A nanobody against a BrnT family toxin

We start with a nanobody that lays all three CDRs and part of its framework against a bacterial BrnT family toxin. Its structures and outcomes are all a prediction model's view of the interface, with nothing measured in a laboratory.

The target sequence: MKEIIFEWDENKNQLNKVKHRIDFEEAKTVFYDDDAILFDDPDHSLEEERFLILGITEHDKLCIVSHCYRGEDNIIRIISARKATKNETKTYIRFAGGGRL

The starting nanobody: QVQLVESGGRLVQTGGSLRLSCAASGDTSGIRKMGWFRQAPGKEREFVAAINLVLDNAYYADSVAGRFTISRDNAKNTVALQMNSLKPEDTAIYYCAAKKASFNGPSIVYWGQGTQVTVSS

Predicted structure:
């Protein structure tokens, strides 16, 4: 079983922190949200398959994290992170729960 | 570790109302969801209601929807279950549960000891 590894461009991390008040160390914690929702990112899918994950960070922020996979799909490269919109919040709420905790 | 203490279970008449409370204590950081399950004699434990404490969204089993309301109390890490229009079928031990997020592994679920609710005909 391969260990999951997170990576990113540190310059992009600093820009994301200034622009969105979210650094990628926090953003990676979304991948451990049991209720997180994974989407394809169709605007960026043709040459590099990109994905969006919607979930709650360790600091209780609902965020969208853009990422792609590297290696044998055991490396997650974080591209950007931002707070969820109101519509994305509604999506998260609609798909949460399902008769379990 | 997290400790959960339920209160409020008692005997009530069909059609009556009851409010259960659950308080979490100990290492409560990272609790993101709290909820209620119930177990009637000879039956498996079943989901009743839960609330996401970050977003305050609640969700319910079909059998209680419209009759039960889960809410966060003003007290930290405390939830309540308001049970209205009670039926004999609601008779069970009601268990509080809390899910604590882990940011490098699977979430952990903690359980209370239960509080008995009995609805008489």
């Amino acid at each position: 079983m391969k260990e999951i590894i997170f990576e990113w461009d540190e310059n992009k991390n600093q820009l994301n922190k200034v622009k969105h008040r979210i650094d990628f160390e926090e953003a990676k914690t979304v991948f451990y949200d049991d209720d997180a929702i994974l989407f394809d990112d169709p605007d960026h899918s043709l040459e590099e398959e990109r994905f969006l994950i919607l979930g709650i960070t360790e600091h209780d922020k609902l965020c969208i994290v853009s990422h792609c996979y590297r290696g044998e799909d055991n490396i997650i490269r974080i591209i950007s992170a931002r707070k969820a919109t109101k519509n994305e919040t509604k999506t998260y709420i609609r798909f949460a729960g399902g008769g379990r905790l | 570790q997290v400790q959960l203490v339920e209160s409020g279970g008692r005997l009530v008449q069909t059609g009556g109302s009851l409010r259960l409370s659950c308080a979490a204590s100990g290492d409560t950081s990272g609790i993101r969801k709290m909820g209620w399950f119930r177990q009637a004699p000879g039956k498996e434990r079943e989901f009743v209601a839960a609330i996401n404490l970050v977003l305050d969204n609640a969700y319910y089993a079909d059998s209680v929807a419209g009759r039960f309301t889960i809410s966060r109390d003003n007290a930290k890490n405390t939830v309540a279950l308001q049970m209205n229009s009670l039926k004999p079928e609601d008779t069970a031990i009601y268990y509080c549960a809390a899910k604590k997020a882990s940011f490098n592994g699977p979430s952990i679920v903690y359980w209370g000891q239960g509080t008995q609710v009995t609805v008489s005909s």

Numbering runs sequentially along each chain, without an antibody scheme. The binder's Arg32, Lys33 and Lys99 form salt bridges with target Asp60, Asp35 and Asp34, respectively. CDR2 rests on target Ile56, Tyr92 and Ile93, while framework Phe37 and Phe47 meet the target's C-terminal tail. Each step mutates the binder and is compared with the best design so far, the reference.

We begin in CDR3 with Ser102→Met, Phe103→Leu and Ser107→Pro. Ser102 grazes target Tyr32, Phe103 lies against target Thr29 and Glu58, and Ser107 hydrogen-bonds to target Asp34. Our model estimates that the trio diminishes binding. Met102 adds little, Leu103 keeps only Thr29, and Pro107 touches Asp34 without a hydrogen bond. The missing ring and the missing hydroxyl could both contribute.

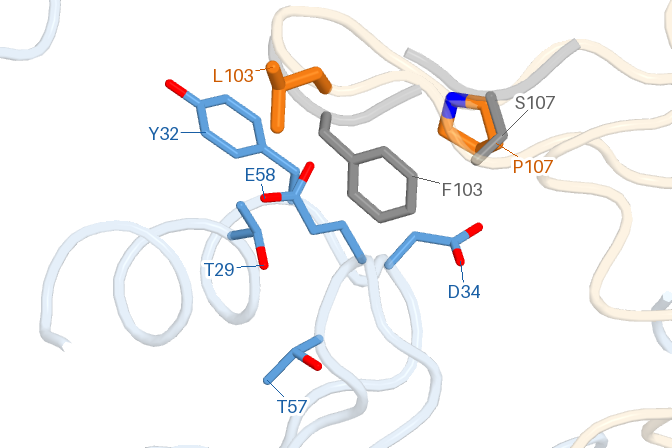
Phe103→Leu and Ser107→Pro near target Thr29, Asp34 and Glu58, with old side chains gray, new ones orange and target residues blue. Each close-up shows one of several predicted models, with close polar atoms joined by dashes; only those that persist from model to model count as bonds in the text.

Next comes Leu55→Val, where the leucine spans target Ile56, Tyr92 and Ile93. The mutation appears detrimental to predicted binding. Valine keeps Tyr92 and Ile93 but loses Ile56, probably because it is too short to bridge the patch.

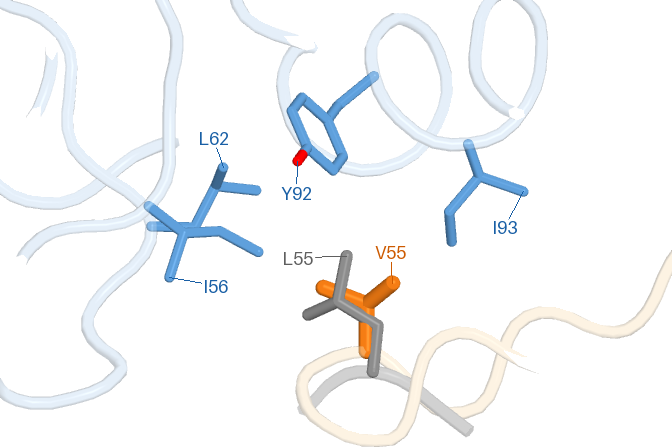
Leu55→Val beside target Ile56, Tyr92 and Ile93.

Now take Lys33→Asp, Phe103→Trp and Ser107→Lys. Lys33 pairs with target Asp35 and touches target Leu101; the other two make the contacts we just saw. With these mutations, the modelled association seems to deteriorate sharply, and no reliable pose emerges. An aspartate facing Asp35 would turn attraction into repulsion, though the other changes may share the blame.

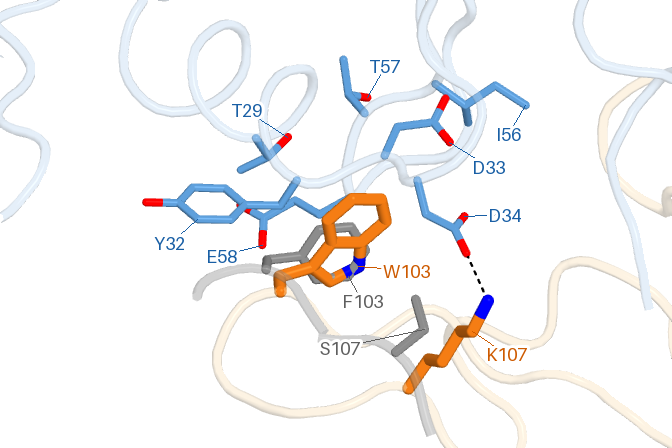
Phe103→Trp and Ser107→Lys near target Thr29, Asp34 and Glu58.

The following step combines Lys33→Leu, at that same salt bridge, with Ser102→Thr and Gly105→Ser, both at the edge of target Tyr32. The prediction flags a possible large affinity loss. Again the binder cannot be placed with confidence. Both variants remove the positive charge at 33, which is suggestive, but neither isolates it.

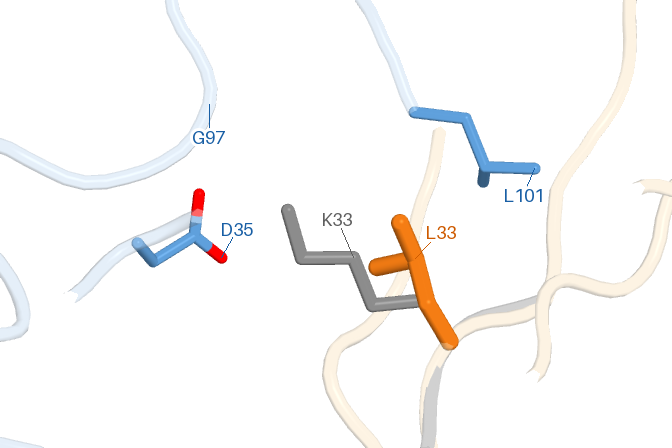
Lys33→Leu near target Asp35 and Leu101, with the variant laid onto the reference pose.

Turn to Tyr59→Leu. The tyrosine lies against target Gly97 and Arg100 and hydrogen-bonds to the Arg100 backbone. The mutation may render the binder less potent than the reference at binding, by our prediction. Leucine touches only target Gly98, so holding this tail probably takes the tyrosine's reach and polar tip.

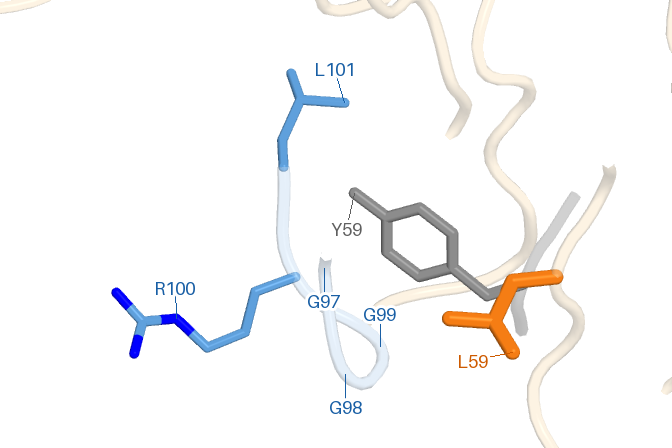
Tyr59→Leu beside the target tail, Gly97 to Leu101.

Then we have Phe103→Tyr, at the ring resting on target Thr29 and Glu58. Our model estimates that binding is essentially unchanged. Tyrosine keeps both partners and adds target Thr57, while binder Tyr59 stops packing against target Arg100. The hydroxyl seems merely tolerated, and we keep the starting design.

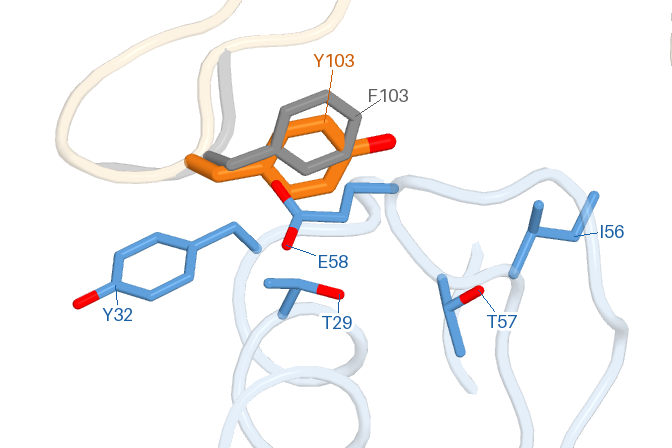
Phe103→Tyr near target Thr29, Thr57 and Glu58.

Consider Arg32→Met, Ala98→Ser and Val109→Leu. Arg32 pairs with target Asp60 and hydrogen-bonds to the backbone of target Thr57 and Glu58; Ala98 brushes target Leu101, and Val109 sits against it. The set appears highly detrimental to predicted binding and yields no dependable pose. Methionine cannot reproduce arginine's charged network, which is one plausible cause.

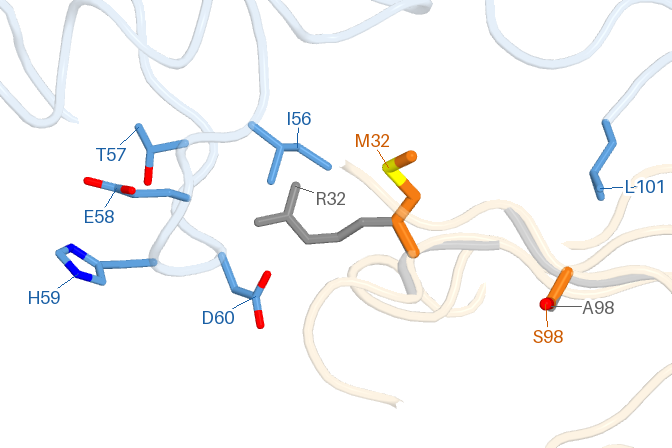
Arg32→Met and Ala98→Ser near target Glu58, Asp60 and Leu101, with the variant laid onto the reference pose.

Another step pairs Arg32→Ile, within that network, with Ala97→Met, where the alanine just reaches target Leu101. With this pair, the computed association seems to deteriorate severely, again without a trustworthy pose. The common thread with the previous step is a hydrophobic residue replacing arginine beside acidic groups.

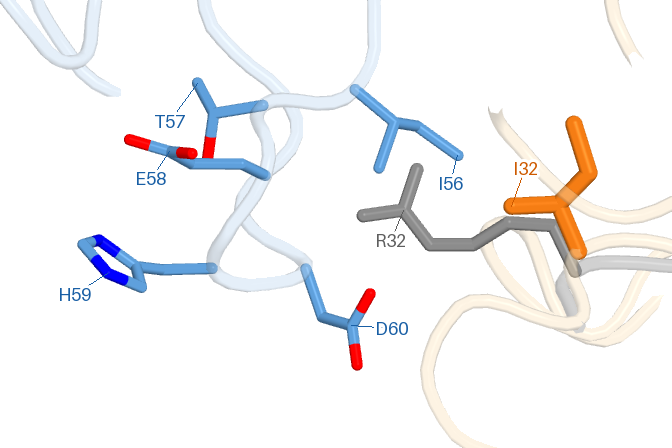
Arg32→Ile near target Thr57, Glu58 and Asp60, with the variant laid onto the reference pose.

Back in CDR2 we try Asn57→Phe, where the asparagine touches only target Ile93. The model flags a possible affinity gain. The ring covers target Tyr92, Ile93 and Ala96, and a nonpolar side chain plausibly suits this greasy helix face better than an amide. Binder Lys33 also gains a hydrogen bond to the target Leu101 backbone, while binder Val109 leaves that residue. This design becomes the reference.

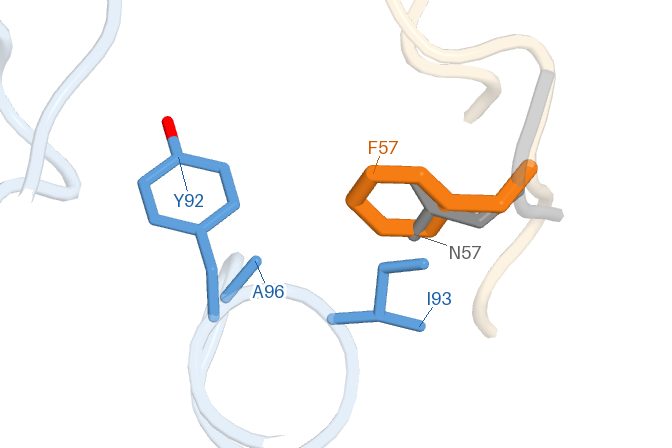
Asn57→Phe against target Tyr92, Ile93 and Ala96.

On that background come Ala97→Met and Phe103→His. Ala97 skims target Leu101, and Phe103 now contacts target Thr29, Thr57 and Glu58. The pair may render the binder less potent at binding, as modelled. Met97 settles against Leu101, and His103 hydrogen-bonds to target Glu25 and Glu58 but leaves both threonines. Binder Phe47 and Tyr59 also lose contacts with target Arg100, perhaps outweighing the new bonds. Since a pose survives with Met97, the earlier loss of one points more toward Arg32→Ile.

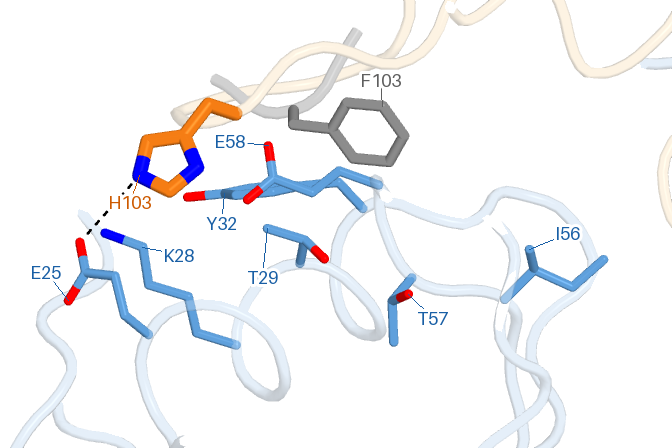
Phe103→His near target Glu25, Thr29 and Glu58.

Next are Arg32→Leu and Ser102→Phe, replacing the partner of target Asp60 and a light contact with target Tyr32. Our model estimates that they greatly diminish binding. Leu32 only grazes Asp60, Phe102 finds no lasting partner, and binder Phe57 slips off target Tyr92. The vanished polar network at 32 is again the likeliest reason.

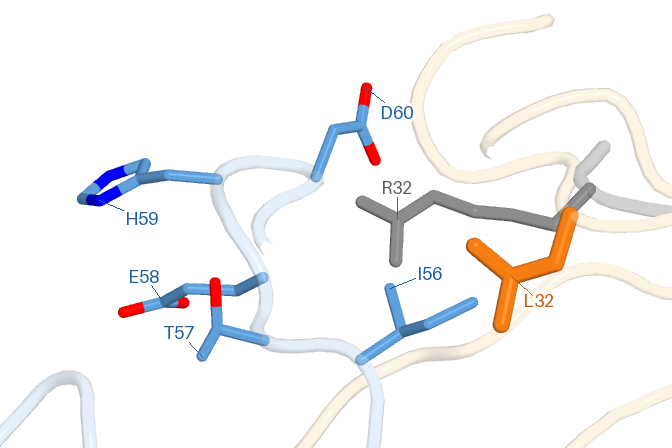
Arg32→Leu near target Thr57, Glu58 and Asp60.

Now look at Asn52→His and Lys99→Arg. Asn52 lightly touches target Ile56 and Tyr92; Lys99 pairs with target Asp34 and holds target Leu101 through packing and a backbone hydrogen bond. The pair appears beneficial to predicted binding. Both new residues keep the old contacts, so the cause is unclear. Nearby, binder Lys33 moves its hydrogen bond to the target Ala96 backbone, and binder Arg32 trades its bond to target Glu58 for packing on Ile56. Both mutations enter the reference.

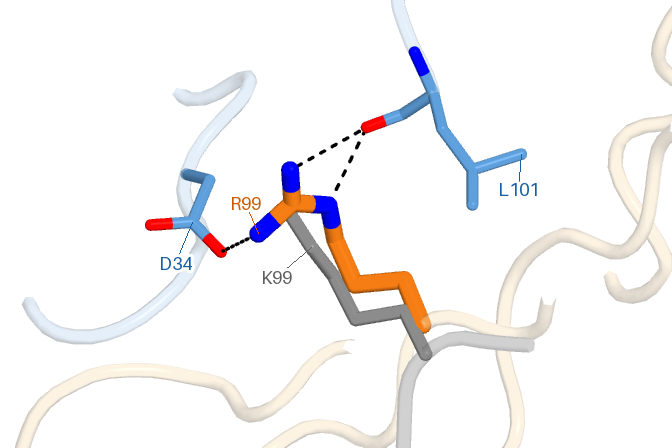
Lys99→Arg beside target Asp34 and Leu101.

We revisit Phe103→Tyr here, with the phenylalanine on target Thr29, Thr57 and Glu58. With this mutation, the modelled association seems to hold. Tyrosine keeps Thr29 and Glu58 but drops Thr57. The two rings look interchangeable, and the reference stays.

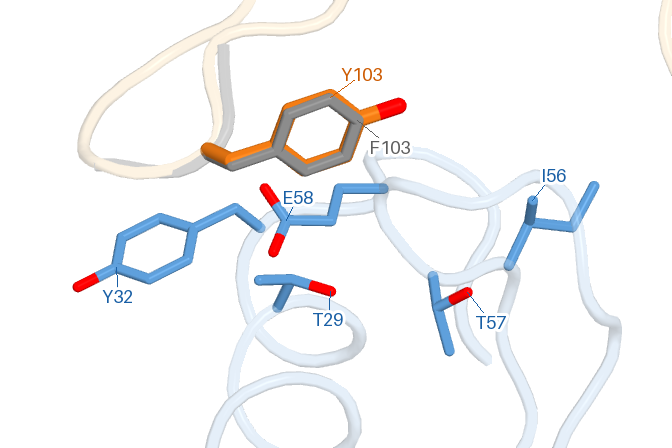
Phe103→Tyr among target Thr29, Tyr32 and Glu58.

Then come Leu55→Lys and Phe103→Gln. Leu55 currently rests on target Ile56 and Tyr92, and Phe103 on its three partners. The prediction flags a possible major affinity loss. Lys55 keeps the leucine's neighbors but brings a charge to a hydrophobic patch, and Gln103 swaps the ring's packing for a hydrogen bond to target Glu58. Either could be costly, and binder Lys33 also loses its bond to target Ala96.

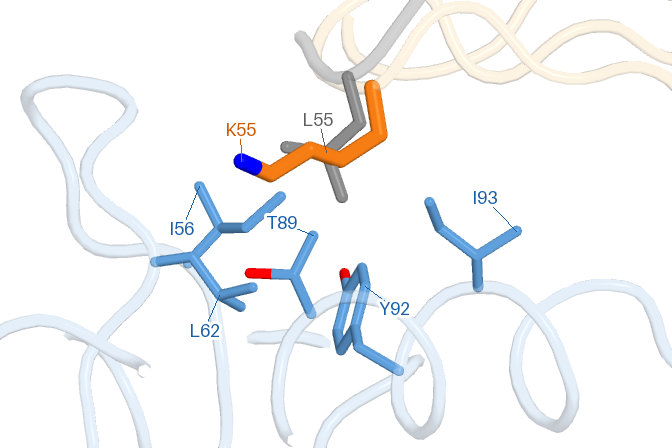
Leu55→Lys beside target Ile56, Tyr92 and Ile93.

Take His52→Tyr alone, where histidine makes only glancing contact with target Ile56 and Tyr92. By our prediction, it may render the binder much less potent at binding. Yet the tyrosine hydrogen-bonds to Tyr92 and packs against it and target Ala96. Binder Lys33 loses its bond to Ala96, so the larger ring may be crowding its neighbor. Extra contacts need not mean a better fit.

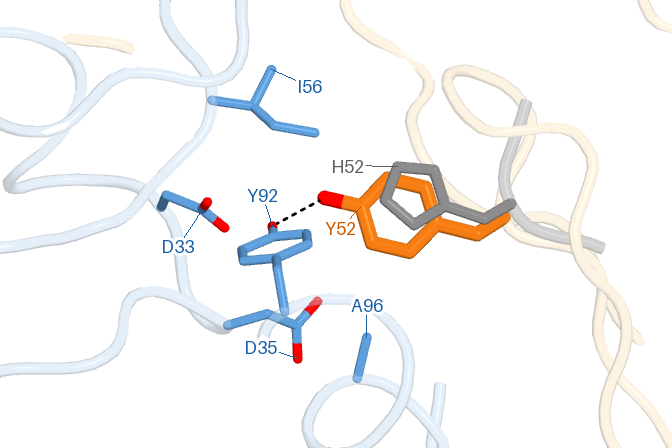
His52→Tyr near target Ile56, Tyr92 and Ala96.

The next pair is Gly35→Asn and Ser107→Ile. Gly35 brushes target Leu101, and Ser107 hydrogen-bonds to target Asp34. Our model estimates that binding falls steeply. Asn35 touches Leu101 and bonds to the target Gly99 backbone, while Ile107 meets Asp34 with no hydrogen bond. Contacts along the tail rearrange, with binder Lys33 leaving Leu101 and binder Tyr59 losing its bond to target Arg100. A side chain at 35 may take up room the tail needs.

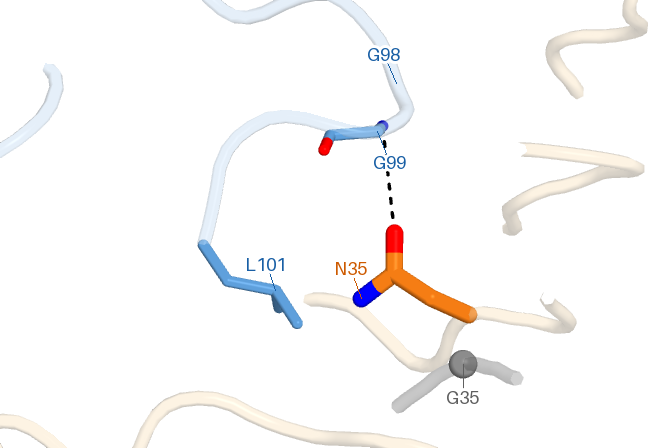
Gly35→Asn near target Gly98, Gly99 and Leu101.

In CDR3 we now combine Ala101→Pro, Ser102→Asn and Phe103→Tyr. Ala101 has no stable partner, Ser102 grazes target Tyr32, and Phe103 contacts target Thr29, Thr57 and Glu58. The combination appears beneficial to predicted binding. Pro101 and Asn102 add no contacts, while Tyr103 exchanges Thr57 for Tyr32. Binder Arg32 leaves Thr57 and switches its salt bridge from target Asp60 to target Asp33, and binder Arg99 comes close to the like charge of target Arg100. Tyrosine alone was neutral, so its neighbors may help by shaping the loop, though we cannot separate them. All three join the reference.

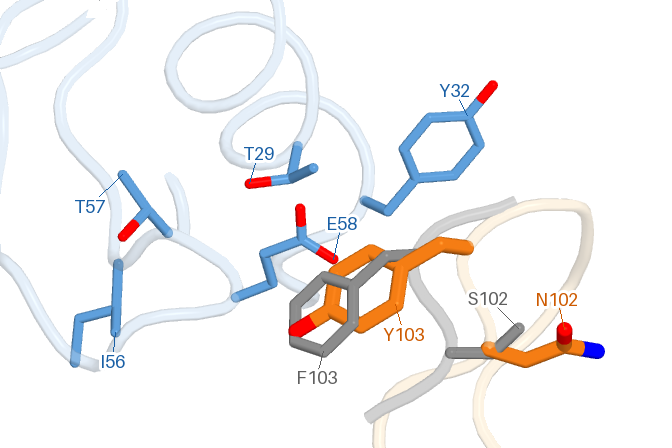
Phe103→Tyr and Ser102→Asn near target Thr29, Tyr32 and Glu58.

Consider Val54→Ser, Leu55→Ile and Phe57→Leu. Val54 touches target Ile56 and Asp60, Leu55 target Ile56 and Tyr92, and Phe57 target Ile93. With these mutations, the computed association seems to deteriorate. Ser54 hydrogen-bonds to Asp60, Ile55 shifts from Ile56 to Ile93, and Leu57 covers Ile93 and target Ala96. Binder Arg99 also loses its salt bridge with target Asp34. Like valine earlier, isoleucine misses Ile56, hinting that branching near the backbone fits poorly at 55.

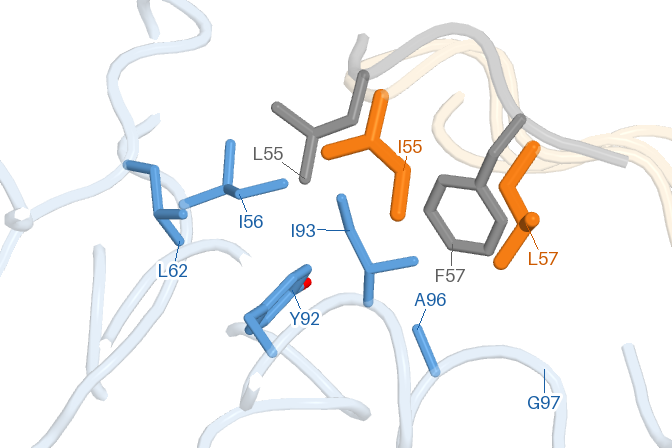
Leu55→Ile and Phe57→Leu near target Ile56, Tyr92 and Ile93.

Now Lys33→Pro, where the lysine pairs with target Asp35, bonds to the target Ala96 backbone and touches target Leu101. The model flags a possible affinity loss. Proline keeps only Leu101, and binder Arg32 swings back from target Asp33 to Asp60. Losing the lysine's polar contacts probably explains the decline, which is milder than when position 33 changed alongside other residues.

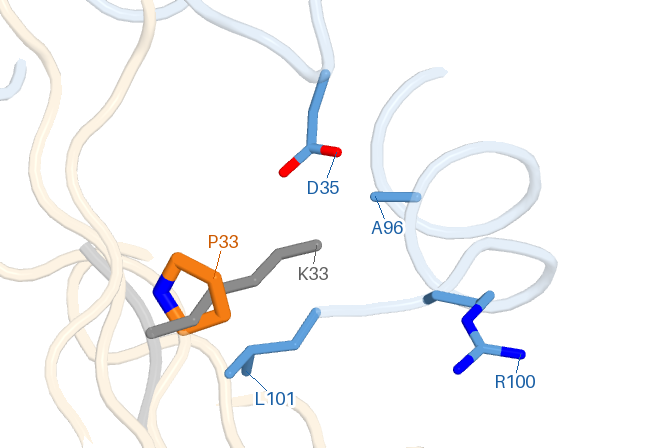
Lys33→Pro near target Asp35, Ala96 and Leu101.

The best design overall therefore carries Asn52→His, Asn57→Phe, Lys99→Arg, Ala101→Pro, Ser102→Asn and Phe103→Tyr. It is predicted to bind far better than the start, with a confidently modelled interface.

Its sequence: QVQLVESGGRLVQTGGSLRLSCAASGDTSGIRKMGWFRQAPGKEREFVAAIHLVLDFAYYADSVAGRFTISRDNAKNTVALQMNSLKPEDTAIYYCAARKPNYNGPSIVYWGQGTQVTVSS

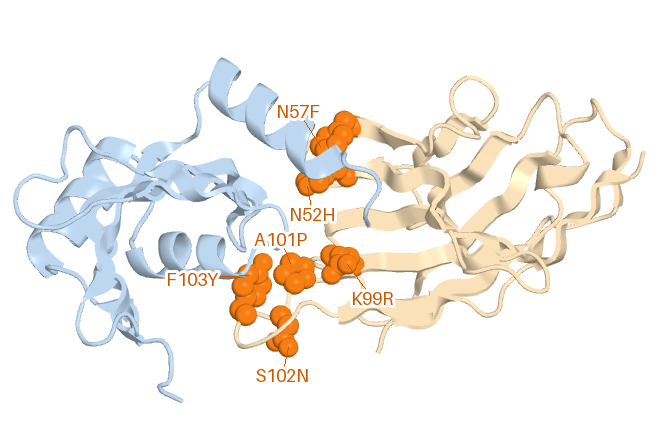
The final complex, with the target pale blue, the binder pale orange and side chains that differ from the start as orange spheres.

So what does this target want? The predictions favor positive binder side chains facing its acidic loop: Arg32, Lys33 and Arg99, opposite target Asp33, Asp35 and Asp34, with Ser107 adding a hydrogen bond. They favor hydrophobic Leu55 and Phe57 over target Ile56, Tyr92 and Ile93, phenylalanine or tyrosine at binder position 103, and Tyr59 holding the target's tail alongside framework Phe37 and Phe47.

They argue against valine at binder position 55, leucine at 59, proline at 33 and tyrosine at 52. Less certainly, because other mutations came along, they disfavor hydrophobic residues at 32, a charge at 55, and giving up Gly35 or Ser107. Throughout, new hydrogen bonds seem a poor trade when they displace established packing or disturb the charged contacts.